# Substitutions in a nanobody against a lipoprotein

The target was a lipoprotein, or possibly one domain of it: MKAPAFGIAVLISLAALAGCQSSSKPGPGGLAFSSSKAALPTMERVALAANSCWFKSGDSSFKPYRLAPELNSYSGRPRILVVPGNNPGGRPLLVVHAEGNPAKVEAFGPLMGNSLGNRIATDVRRWADGQSDCNAKG

The starting nanobody, numbered sequentially along its chain: QVQLQESGGGLVQAGGSLRLSCAASGSDISLYIVTWYRQAPGKQREWVATMSSTGELFYASSVEGRFTLSRDNAKNTVYLQMNSLKPEDTAVYYCNLVNLDKQYWGQGTQVTVSS

Folding the sequences together gives this model.
Amino acid sequence: MKAPAFGIAVLISLAALAGCQSSSKPGPGGLAFSSSKAALPTMERVALAANSCWFKSGDSSFKPYRLAPELNSYSGRPRILVVPGNNPGGRPLLVVHAEGNPAKVEAFGPLMGNSLGNRIATDVRRWADGQSDCNAKG
Amino acid sequence: QVQLQESGGGLVQAGGSLRLSCAASGSDISLYIVTWYRQAPGKQREWVATMSSTGELFYASSVEGRFTLSRDNAKNTVYLQMNSLKPEDTAVYYCNLVNLDKQYWGQGTQVTVSS
Repeated sequence: MKAPAFGIAVLISLAALAGCQSSSKPGPGGLAFSSSKAALPTMERVALAANSCWFKSGDSSFKPYRLAPELNSYSGRPRILVVPGNNPGGRPLLVVHAEGNPAKVEAFGPLMGNSLGNRIATDVRRWADGQSDCNAKG
Repeated sequence: QVQLQESGGGLVQAGGSLRLSCAASGSDISLYIVTWYRQAPGKQREWVATMSSTGELFYASSVEGRFTLSRDNAKNTVYLQMNSLKPEDTAVYYCNLVNLDKQYWGQGTQVTVSS
């Protein structure tokens, strides 16, 4: 075959080059919104839904990570962390916390910077609003 | 009305330093999650660093150890200190502010790192 396999940085071994490029969108970087409830009940809902939908469901997007809820915070900012599964003492990759009544919910961290962050933002908003669906398909 | 102005870009030799500024008007920058992105020609925008409204700092692995975020509340400004610059840091850098379902973008500042 005379296909220009390596003149192909774009062409002929498509799966090797195209797969990562087409899914590589930036995320929102940060999320902030107001919940209708106080911080603790809001974050209890978010923690339960995240555990169910991101981790217990076996979602491949979250497989490298672990959930670390910190709902009993001295600061009045209950939160959840997503941490590396193979380095649980490492830096958090996602923080979702809330403060006040009605709660201001914020999400930030490295996972918010990539395309998974768009899904995280949509899920966190939906769960803080009281819905428990794992997908925003309606 | 919240408005942002990025500044501090320019041409610099590899190994050099620049400090970018993201100055806000119309609202207190400390209320916002502040994120820097960059975009090189022909590439998608890439996340660089984020400061939470409570001051937690996060960096992309490609810049960690070289770039540092800080905030000056009196000047209503977030800074990105960029040290040990490399040609691959060449891009337009954008500042983004998020609070309470609102987000704001600056127009960007060009950083060019020559070898």

Every structure and binding outcome here was computed, not measured.

## Step 1: leucine 31 to aspartate, serine 52 to threonine, phenylalanine 58 to tyrosine

With Asp31 in CDR1 and Thr52 and Tyr58 in CDR2, the binder ranked far worse than the start, which remained the running best. The backbone of binder Leu31 had hydrogen-bonded to target Lys104, which aspartate only grazed. Thr52, like serine, lay against target Phe108. Tyr58 kept Phe108 and hydrogen-bonded to target Arg79, but lost phenylalanine's packing on Gly109 and Pro110. The pose shifted, and the binder's framework Tyr37 lost its hydrogen bonds to the backbone of target Gly27 and Pro28.

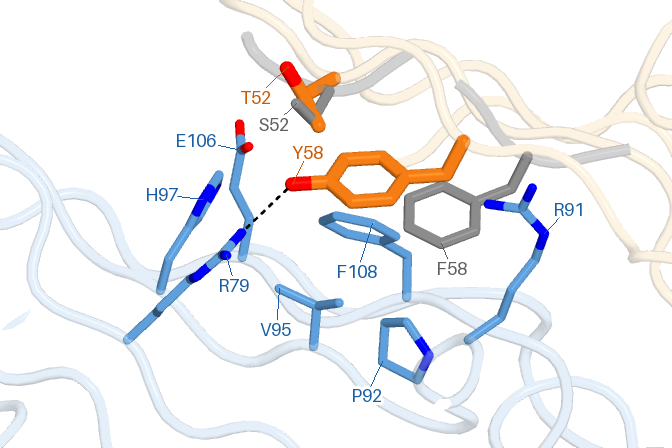
Phenylalanine 58 to tyrosine and serine 52 to threonine near target Arg79, Glu106 and Phe108, with old side chains gray, new ones orange and target residues blue. Only one of the repeated predictions is pictured each time, with dashes for its possible hydrogen bonds; the discussion ignores those that don't recur across predictions.

## Step 2: leucine 31 to aspartate, serine 53 to methionine, valine 98 to alanine

These substitutions, one in each CDR, were predicted to be strongly deleterious. Binder Ser53 had hydrogen-bonded to target Glu106, and binder Val98 had rested on target Leu31. Methionine lacks serine's hydroxyl and alanine offers less nonpolar surface than valine, but no reliable pose emerged to show what mattered.

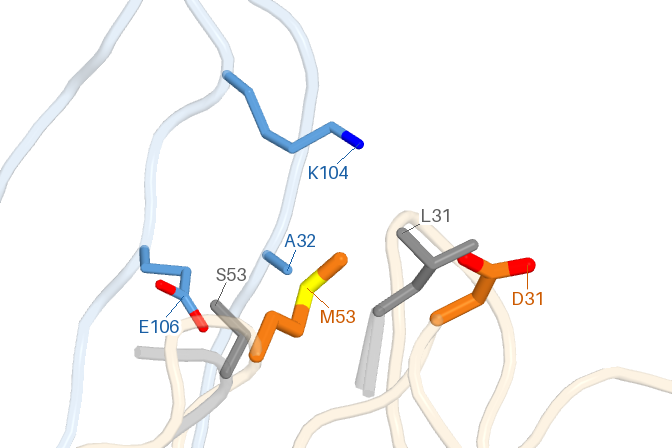
Serine 53 to methionine and leucine 31 to aspartate near target Ala32, Lys104 and Glu106.

## Step 3: leucine 31 to aspartate, phenylalanine 58 to tyrosine

This pair was predicted to bind far worse than the running best. Binder Asp31 again scarcely reached target Lys104, while Tyr58 met target Arg79, Val95 and Phe108 and left Gly109 and Pro110. The pose shifted as in step 1, so that decline had not required Thr52.

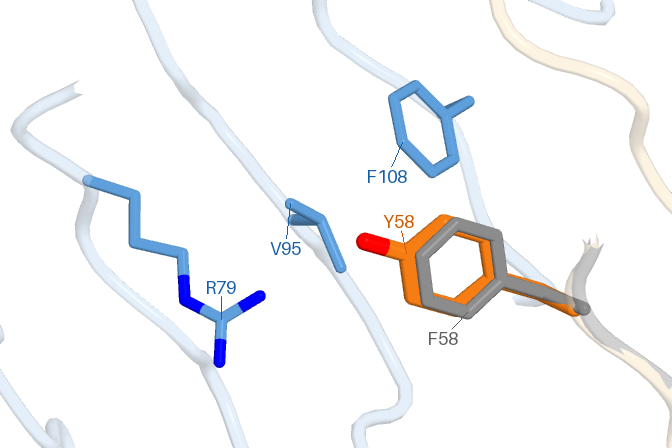
Phenylalanine 58 to tyrosine near target Arg79, Val95 and Phe108, with the old binder overlaid on the new pose.

## Step 4: threonine 54 to asparagine, phenylalanine 58 to isoleucine

The binder ranked worse with these CDR2 substitutions. Its Thr54 had only brushed target Arg77 and His97, whereas the longer asparagine hydrogen-bonded to Glu99. Ile58 kept target Phe108 but not Gly109 or Pro110. As the pose moved, binder Tyr37 lost its hydrogen bonds to the backbone of the target's Gly27–Gly29 loop, which may have outweighed the gain.

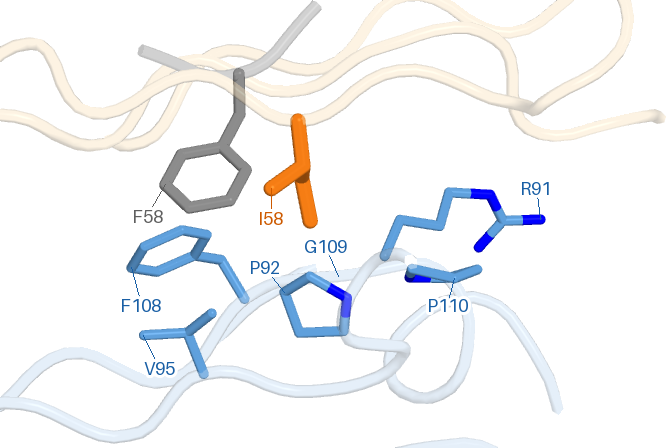
Phenylalanine 58 to isoleucine near target Phe108, Gly109 and Pro110.

## Step 5: leucine 31 to aspartate, valine 98 to alanine

Together these were predicted to be deleterious. Binder Asp31 lost the backbone bond to target Lys104 and found no lasting partner. In a shifted pose, the smaller Ala98 sat on target Gly30 instead of Leu31. Step 2 had differed only by also carrying Met53, so methionine deepened the decline in that setting.

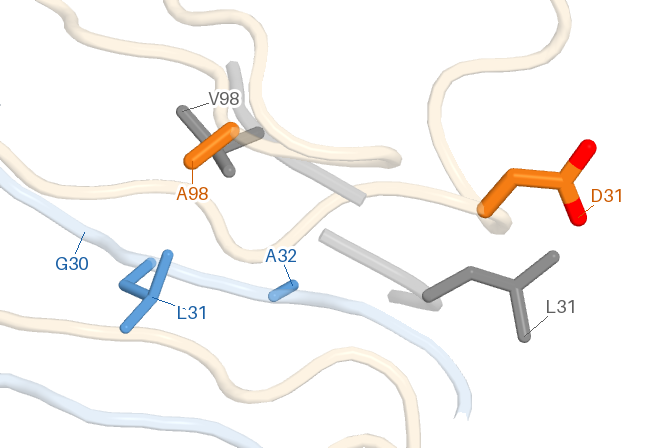
Valine 98 to alanine and leucine 31 to aspartate near target Gly30, Leu31 and Ala32.

## Step 6: threonine 35 to glutamate, valine 98 to asparagine, leucine 100 to serine

Changing position 35 in CDR1 along with 98 and 100 in CDR3 ranked far worse, and the complex could not be modelled with confidence. Binder Thr35 had packed on target Gly29, Val98 on Leu31, and Leu100 on Phe33 and Lys104. Putting charged or polar groups against this largely nonpolar surface may have been costly, since they must shed water to pack.

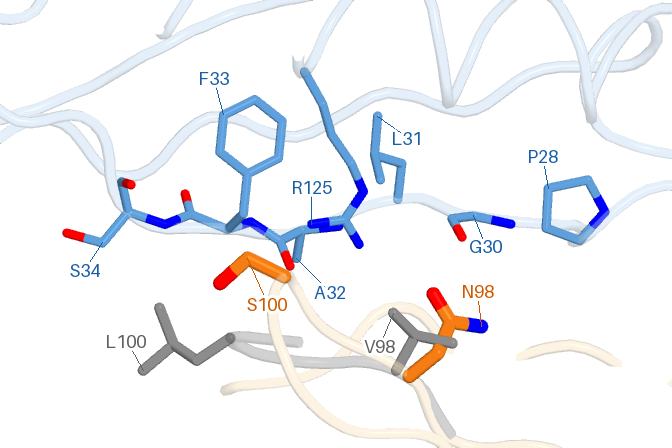
Leucine 100 to serine and valine 98 to asparagine, overlaid on the earlier pose near target Leu31, Ala32 and Phe33.

## Step 7: leucine 31 to aspartate, serine 52 to threonine

Predicted binding was far worse for this pair. Binder Thr52 preserved serine's contact with target Phe108, but Asp31 traded the backbone bond for a glancing contact with target Lys104. The shift of step 1 recurred with Phe58 intact. Asp31, shared by steps 1, 3 and 7, was the likeliest cause in this background, though it was never tested alone.

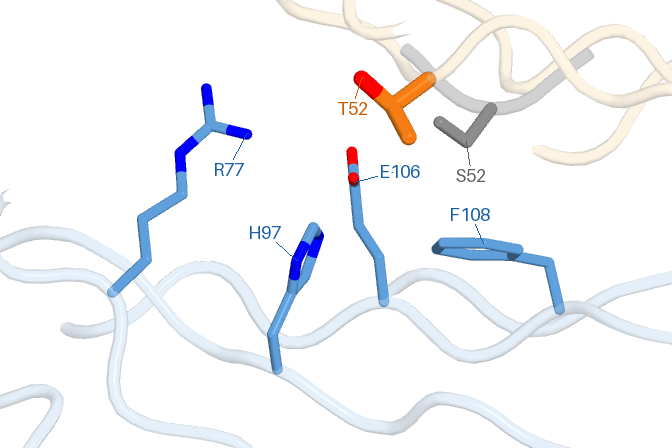
Serine 52 to threonine near target His97, Glu106 and Phe108.

## Step 8: isoleucine 33 to arginine, glutamate 56 to tyrosine, phenylalanine 58 to valine

This combination across CDR1 and CDR2 was predicted to be strongly deleterious and gave no dependable pose. Binder Ile33 had lain against target Gly30 and Glu106, and Glu56 and Phe58 against Phe108. A long, charged arginine might have crowded the first site, and valine covers less than an aromatic ring, but the effects could not be separated.

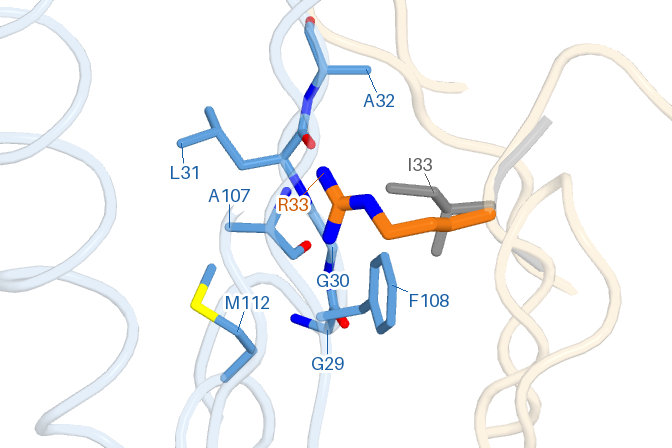
Isoleucine 33 to arginine, overlaid on the earlier pose near target Gly30, Ala32 and Phe108.

## Step 9: threonine 54 to serine, phenylalanine 58 to tyrosine

These CDR2 substitutions ranked worse. Binder Ser54, like threonine, stayed at the fringe, skimming target Arg77 and Glu99. Tyr58 packed on target Val95 and Phe108 but gave up Gly109 and Pro110, and binder Tyr37 again lost its bonds to Gly27 and Pro28. The added hydroxyl may have suited this mostly nonpolar patch poorly.

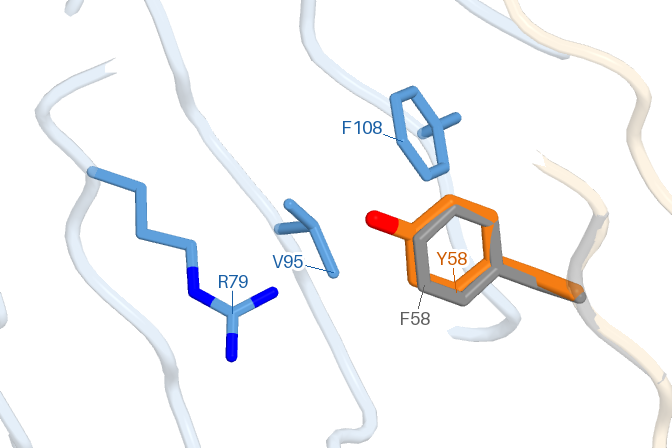
Phenylalanine 58 to tyrosine near target Arg79, Val95 and Phe108, with the old binder overlaid on the new pose.

## Step 10: isoleucine 33 to valine, serine 53 to methionine, tyrosine 59 to glutamine

With Val33 in CDR1 and Met53 and Gln59 in CDR2, the binder was predicted to bind far worse. Its Ile33 and Ser53 had both touched target Glu106, while Tyr59 had no stable partner. The variant's placement was too uncertain for contacts to explain the result.

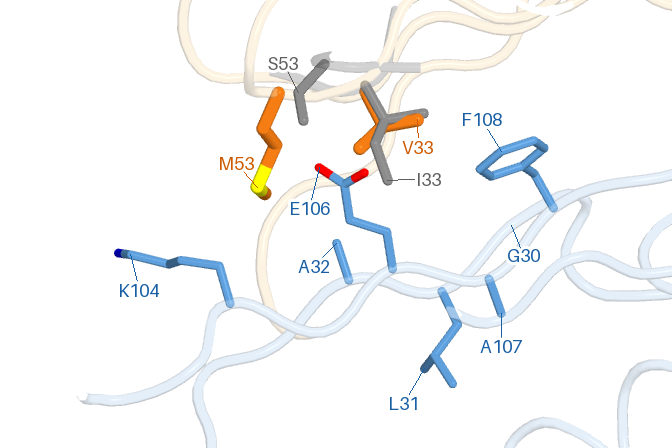
Isoleucine 33 to valine and serine 53 to methionine near target Ala32, Lys104 and Glu106.

## Step 11: leucine 31 to aspartate, serine 53 to methionine

The pair ranked far worse, again without a trustworthy pose. It altered the binder residues that had hydrogen-bonded to target Lys104 and Glu106, neighbours on one strand. Disturbing both together may have been too much, and keeping binder Val98, unlike step 2, brought no rescue.

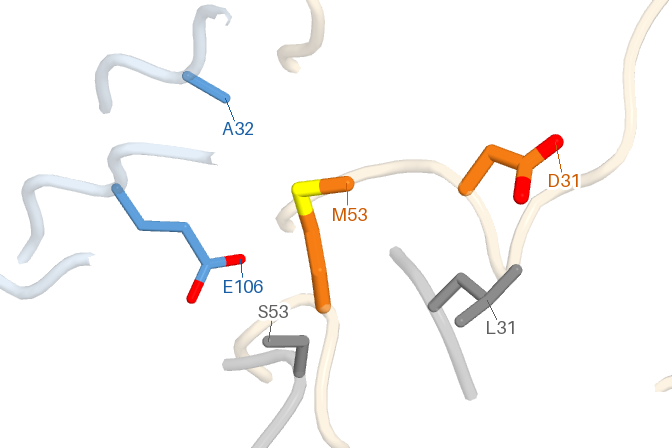
Serine 53 to methionine and leucine 31 to aspartate near target Ala32 and Glu106.

## Step 12: serine 53 to tyrosine, glutamate 56 to leucine, phenylalanine 58 to isoleucine

Rebuilding CDR2 this way was predicted to be strongly deleterious, so the start was still the running best. The binder's original residues had met target Glu106 and Phe108–Pro110. A bulky ring at 53 and the loss of one at 58 could have spoiled that fit, but no credible pose was available to check.

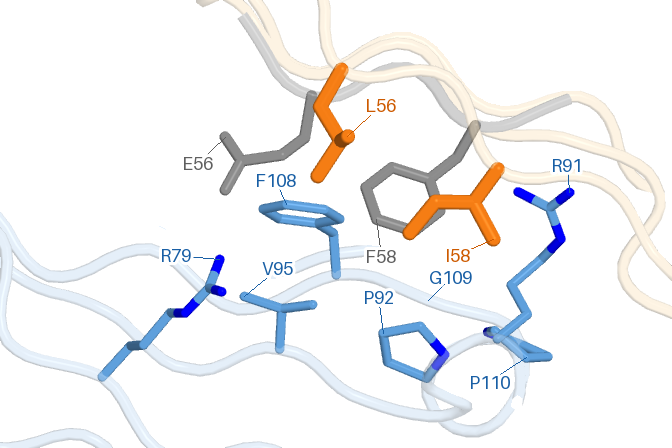
Phenylalanine 58 to isoleucine and glutamate 56 to leucine near target Phe108, Gly109 and Pro110.

## Step 13: serine 52 to threonine, serine 53 to methionine, valine 98 to alanine

This set in CDR2 and CDR3 was predicted to be beneficial and became the running best. Binder Thr52 stayed on target Phe108. Met53 packed on target Ala32 and Glu106 and hydrogen-bonded to Glu106 through its backbone, so a side-chain hydroxyl was dispensable. Ala98 lay on target Gly30 instead of Leu31, and the shifted pose cost binder Leu31 its bond to target Lys104.

Extra packing may have driven the gain, but each substitution had appeared in a poorer variant. Step 2 differed only in carrying Asp31 and lacking Thr52, so context evidently mattered.

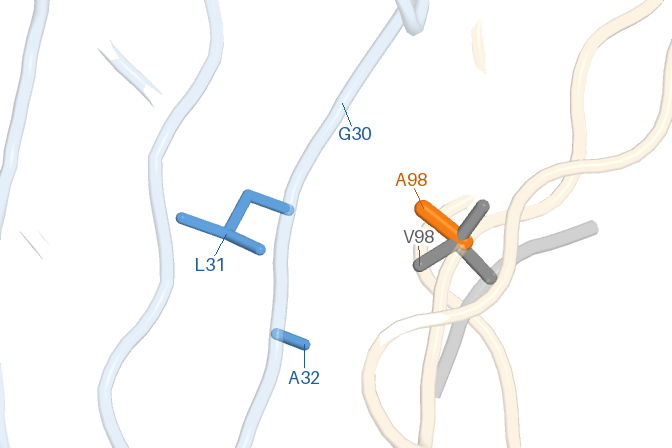
Valine 98 to alanine near target Gly30, Leu31 and Ala32.

## Step 14: isoleucine 33 to alanine, threonine 35 to isoleucine

Against the new running best, this CDR1 pair ranked far worse and could not be placed reliably. Binder Ile33 had packed on target Ala32 and Glu106, while Thr35 lightly touched Gly29. Alanine may have left a gap, or isoleucine may have crowded the target's glycine-rich loop.

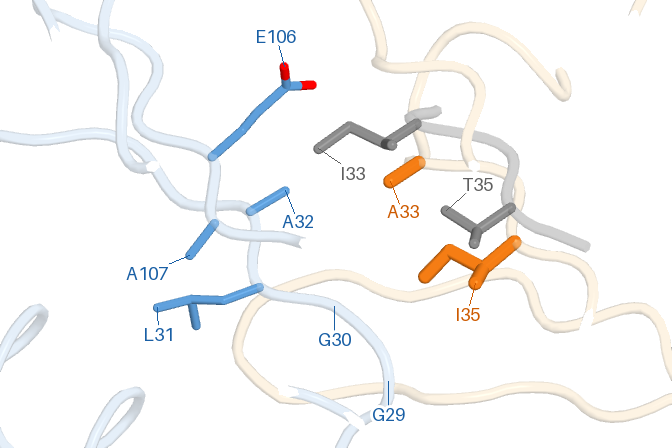
Isoleucine 33 to alanine and threonine 35 to isoleucine near target Gly29, Ala32 and Glu106.

## Step 15: isoleucine 33 to valine, threonine 54 to serine

Trimming a methyl group at each position was predicted to improve binding, and both substitutions joined the running best. Binder Val33 kept target Glu106, although it and Met53 lost Ala32. Thr54 had merely grazed target Glu99, whereas Ser54 hydrogen-bonded to Arg77. That bond plausibly helped, but it had not formed in step 9, so it seemed to depend on the surrounding residues.

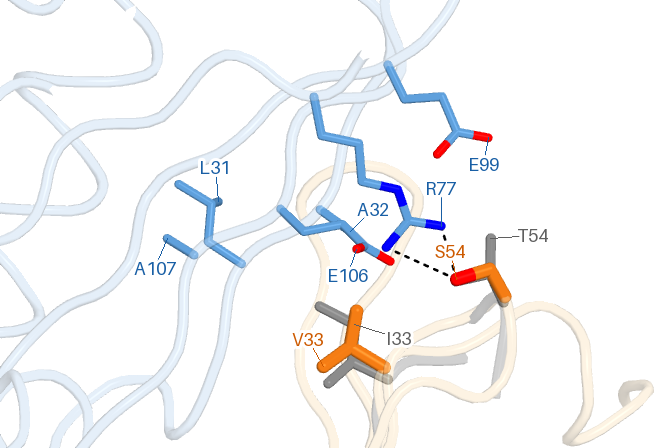
Isoleucine 33 to valine and threonine 54 to serine near target Ala32, Arg77 and Glu106.

## Step 16: tyrosine 59 to arginine, aspartate 101 to asparagine

These CDR2 and CDR3 substitutions were predicted to be roughly neutral and were not kept. Binder Arg59, like tyrosine, hardly touched target Arg91. Asn101 lost aspartate's salt bridge to target Arg125 but still packed against it and kept the backbone pairing with target Ala32. The charge therefore seemed dispensable.

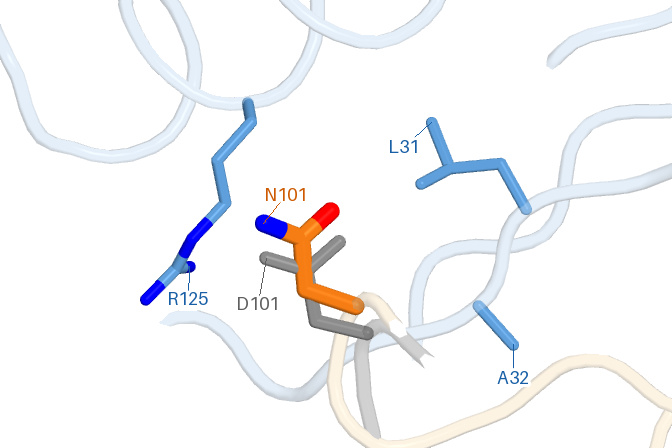
Aspartate 101 to asparagine near target Leu31, Ala32 and Arg125.

## Step 17: phenylalanine 58 to tyrosine, aspartate 101 to phenylalanine

The binder ranked far worse with this pair. Position 58 packed on target Phe108 before and after, but Phe101 lost aspartate's hold on both target Ala32 and Arg125. Binder Gln103 also lost its bond to the backbone of target Gly30. The ring at 101 probably fitted poorly where a compact polar residue had sat, though Tyr58 may have contributed.

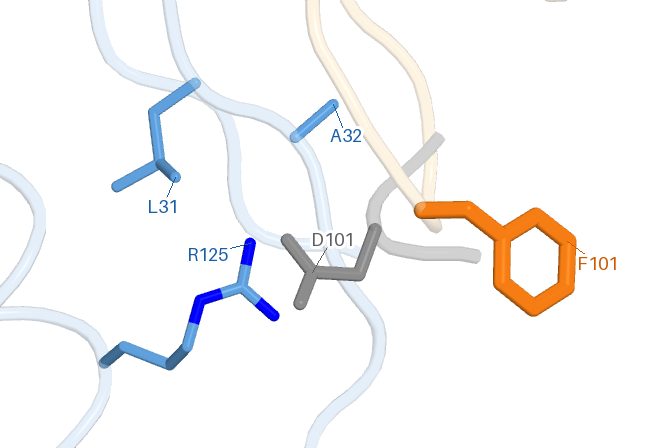
Aspartate 101 to phenylalanine near target Leu31, Ala32 and Arg125.

## Step 18: leucine 31 to aspartate, tyrosine 32 to valine

This CDR1 pair was predicted to bind better and was carried forward. Binder Leu31 had been left without a steady partner, and aspartate now formed a salt bridge with target Lys104. Neither Tyr32 nor Val32 engaged the target consistently. Binder Leu100 gained packing on target Ala32 and Phe33, while it and Asp101 lost their backbone pairing with Ala32.

Asp31 had never made this bridge in earlier steps. The smaller neighbour at 32, the pose inherited from step 13, or both may have let it reach.

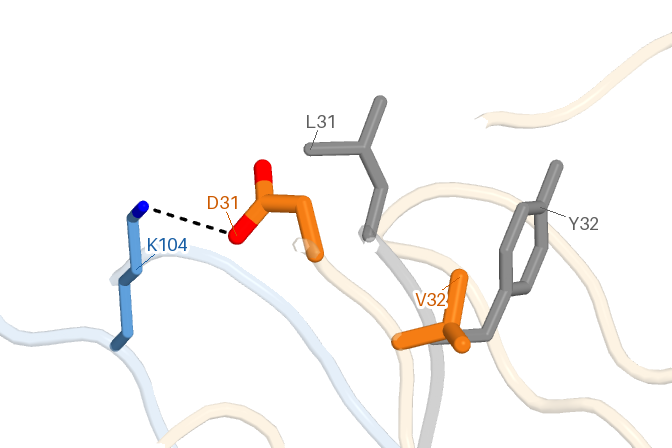
Leucine 31 to aspartate and tyrosine 32 to valine near target Lys104.

## The final design

The best design overall came from step 18: QVQLQESGGGLVQAGGSLRLSCAASGSDISDVVVTWYRQAPGKQREWVATMTMSGELFYASSVEGRFTLSRDNAKNTVYLQMNSLKPEDTAVYYCNLANLDKQYWGQGTQVTVSS

It carried Asp31, Val32, Val33, Thr52, Met53, Ser54 and Ala98, ranked far better than the start, and had a confidently predicted interface.

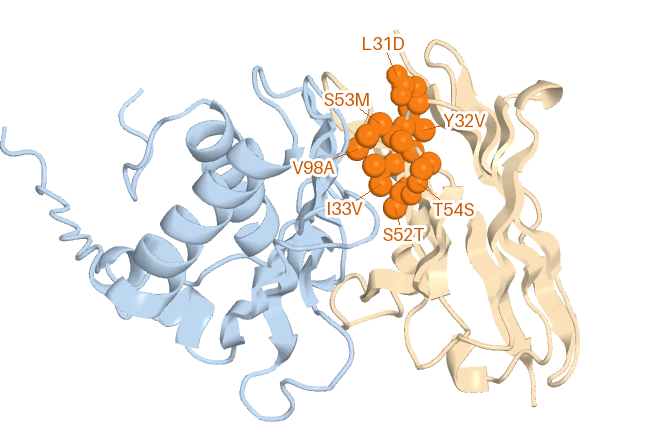
The final complex, with the target pale blue, the binder pale orange and the side chains that differ from the start as orange spheres.

## What this target wants from a binder

Along the target's Lys104–Phe108 strand, the predictions favored close packing: valine at binder position 33 and methionine at 53 against Glu106, and threonine at 52 and phenylalanine at 58 against Phe108. Around that core they favored acidic or small polar residues facing basic ones, with binder Asp31 at target Lys104, Ser54 and Glu56 at Arg77, and Glu64 at Arg91.

The target's Pro26–Phe33 stretch was met by the binder's framework aromatics Tyr37 and Trp105, a small Ala98 and a nonpolar Leu100, while binder Trp47 covered target Gly109 and Pro110. Near target Arg125, binder position 101 accepted aspartate or asparagine.

The predictions disfavored variants that replaced binder Phe58, put arginine or alanine at 33, enlarged Thr35, made 98 and 100 polar, or put a ring at 53 or 101. Substitutions always came in groups, so these preferences belong to combinations: Asp31 and Met53 together ranked far worse in the starting background, yet both were part of the design predicted to bind best.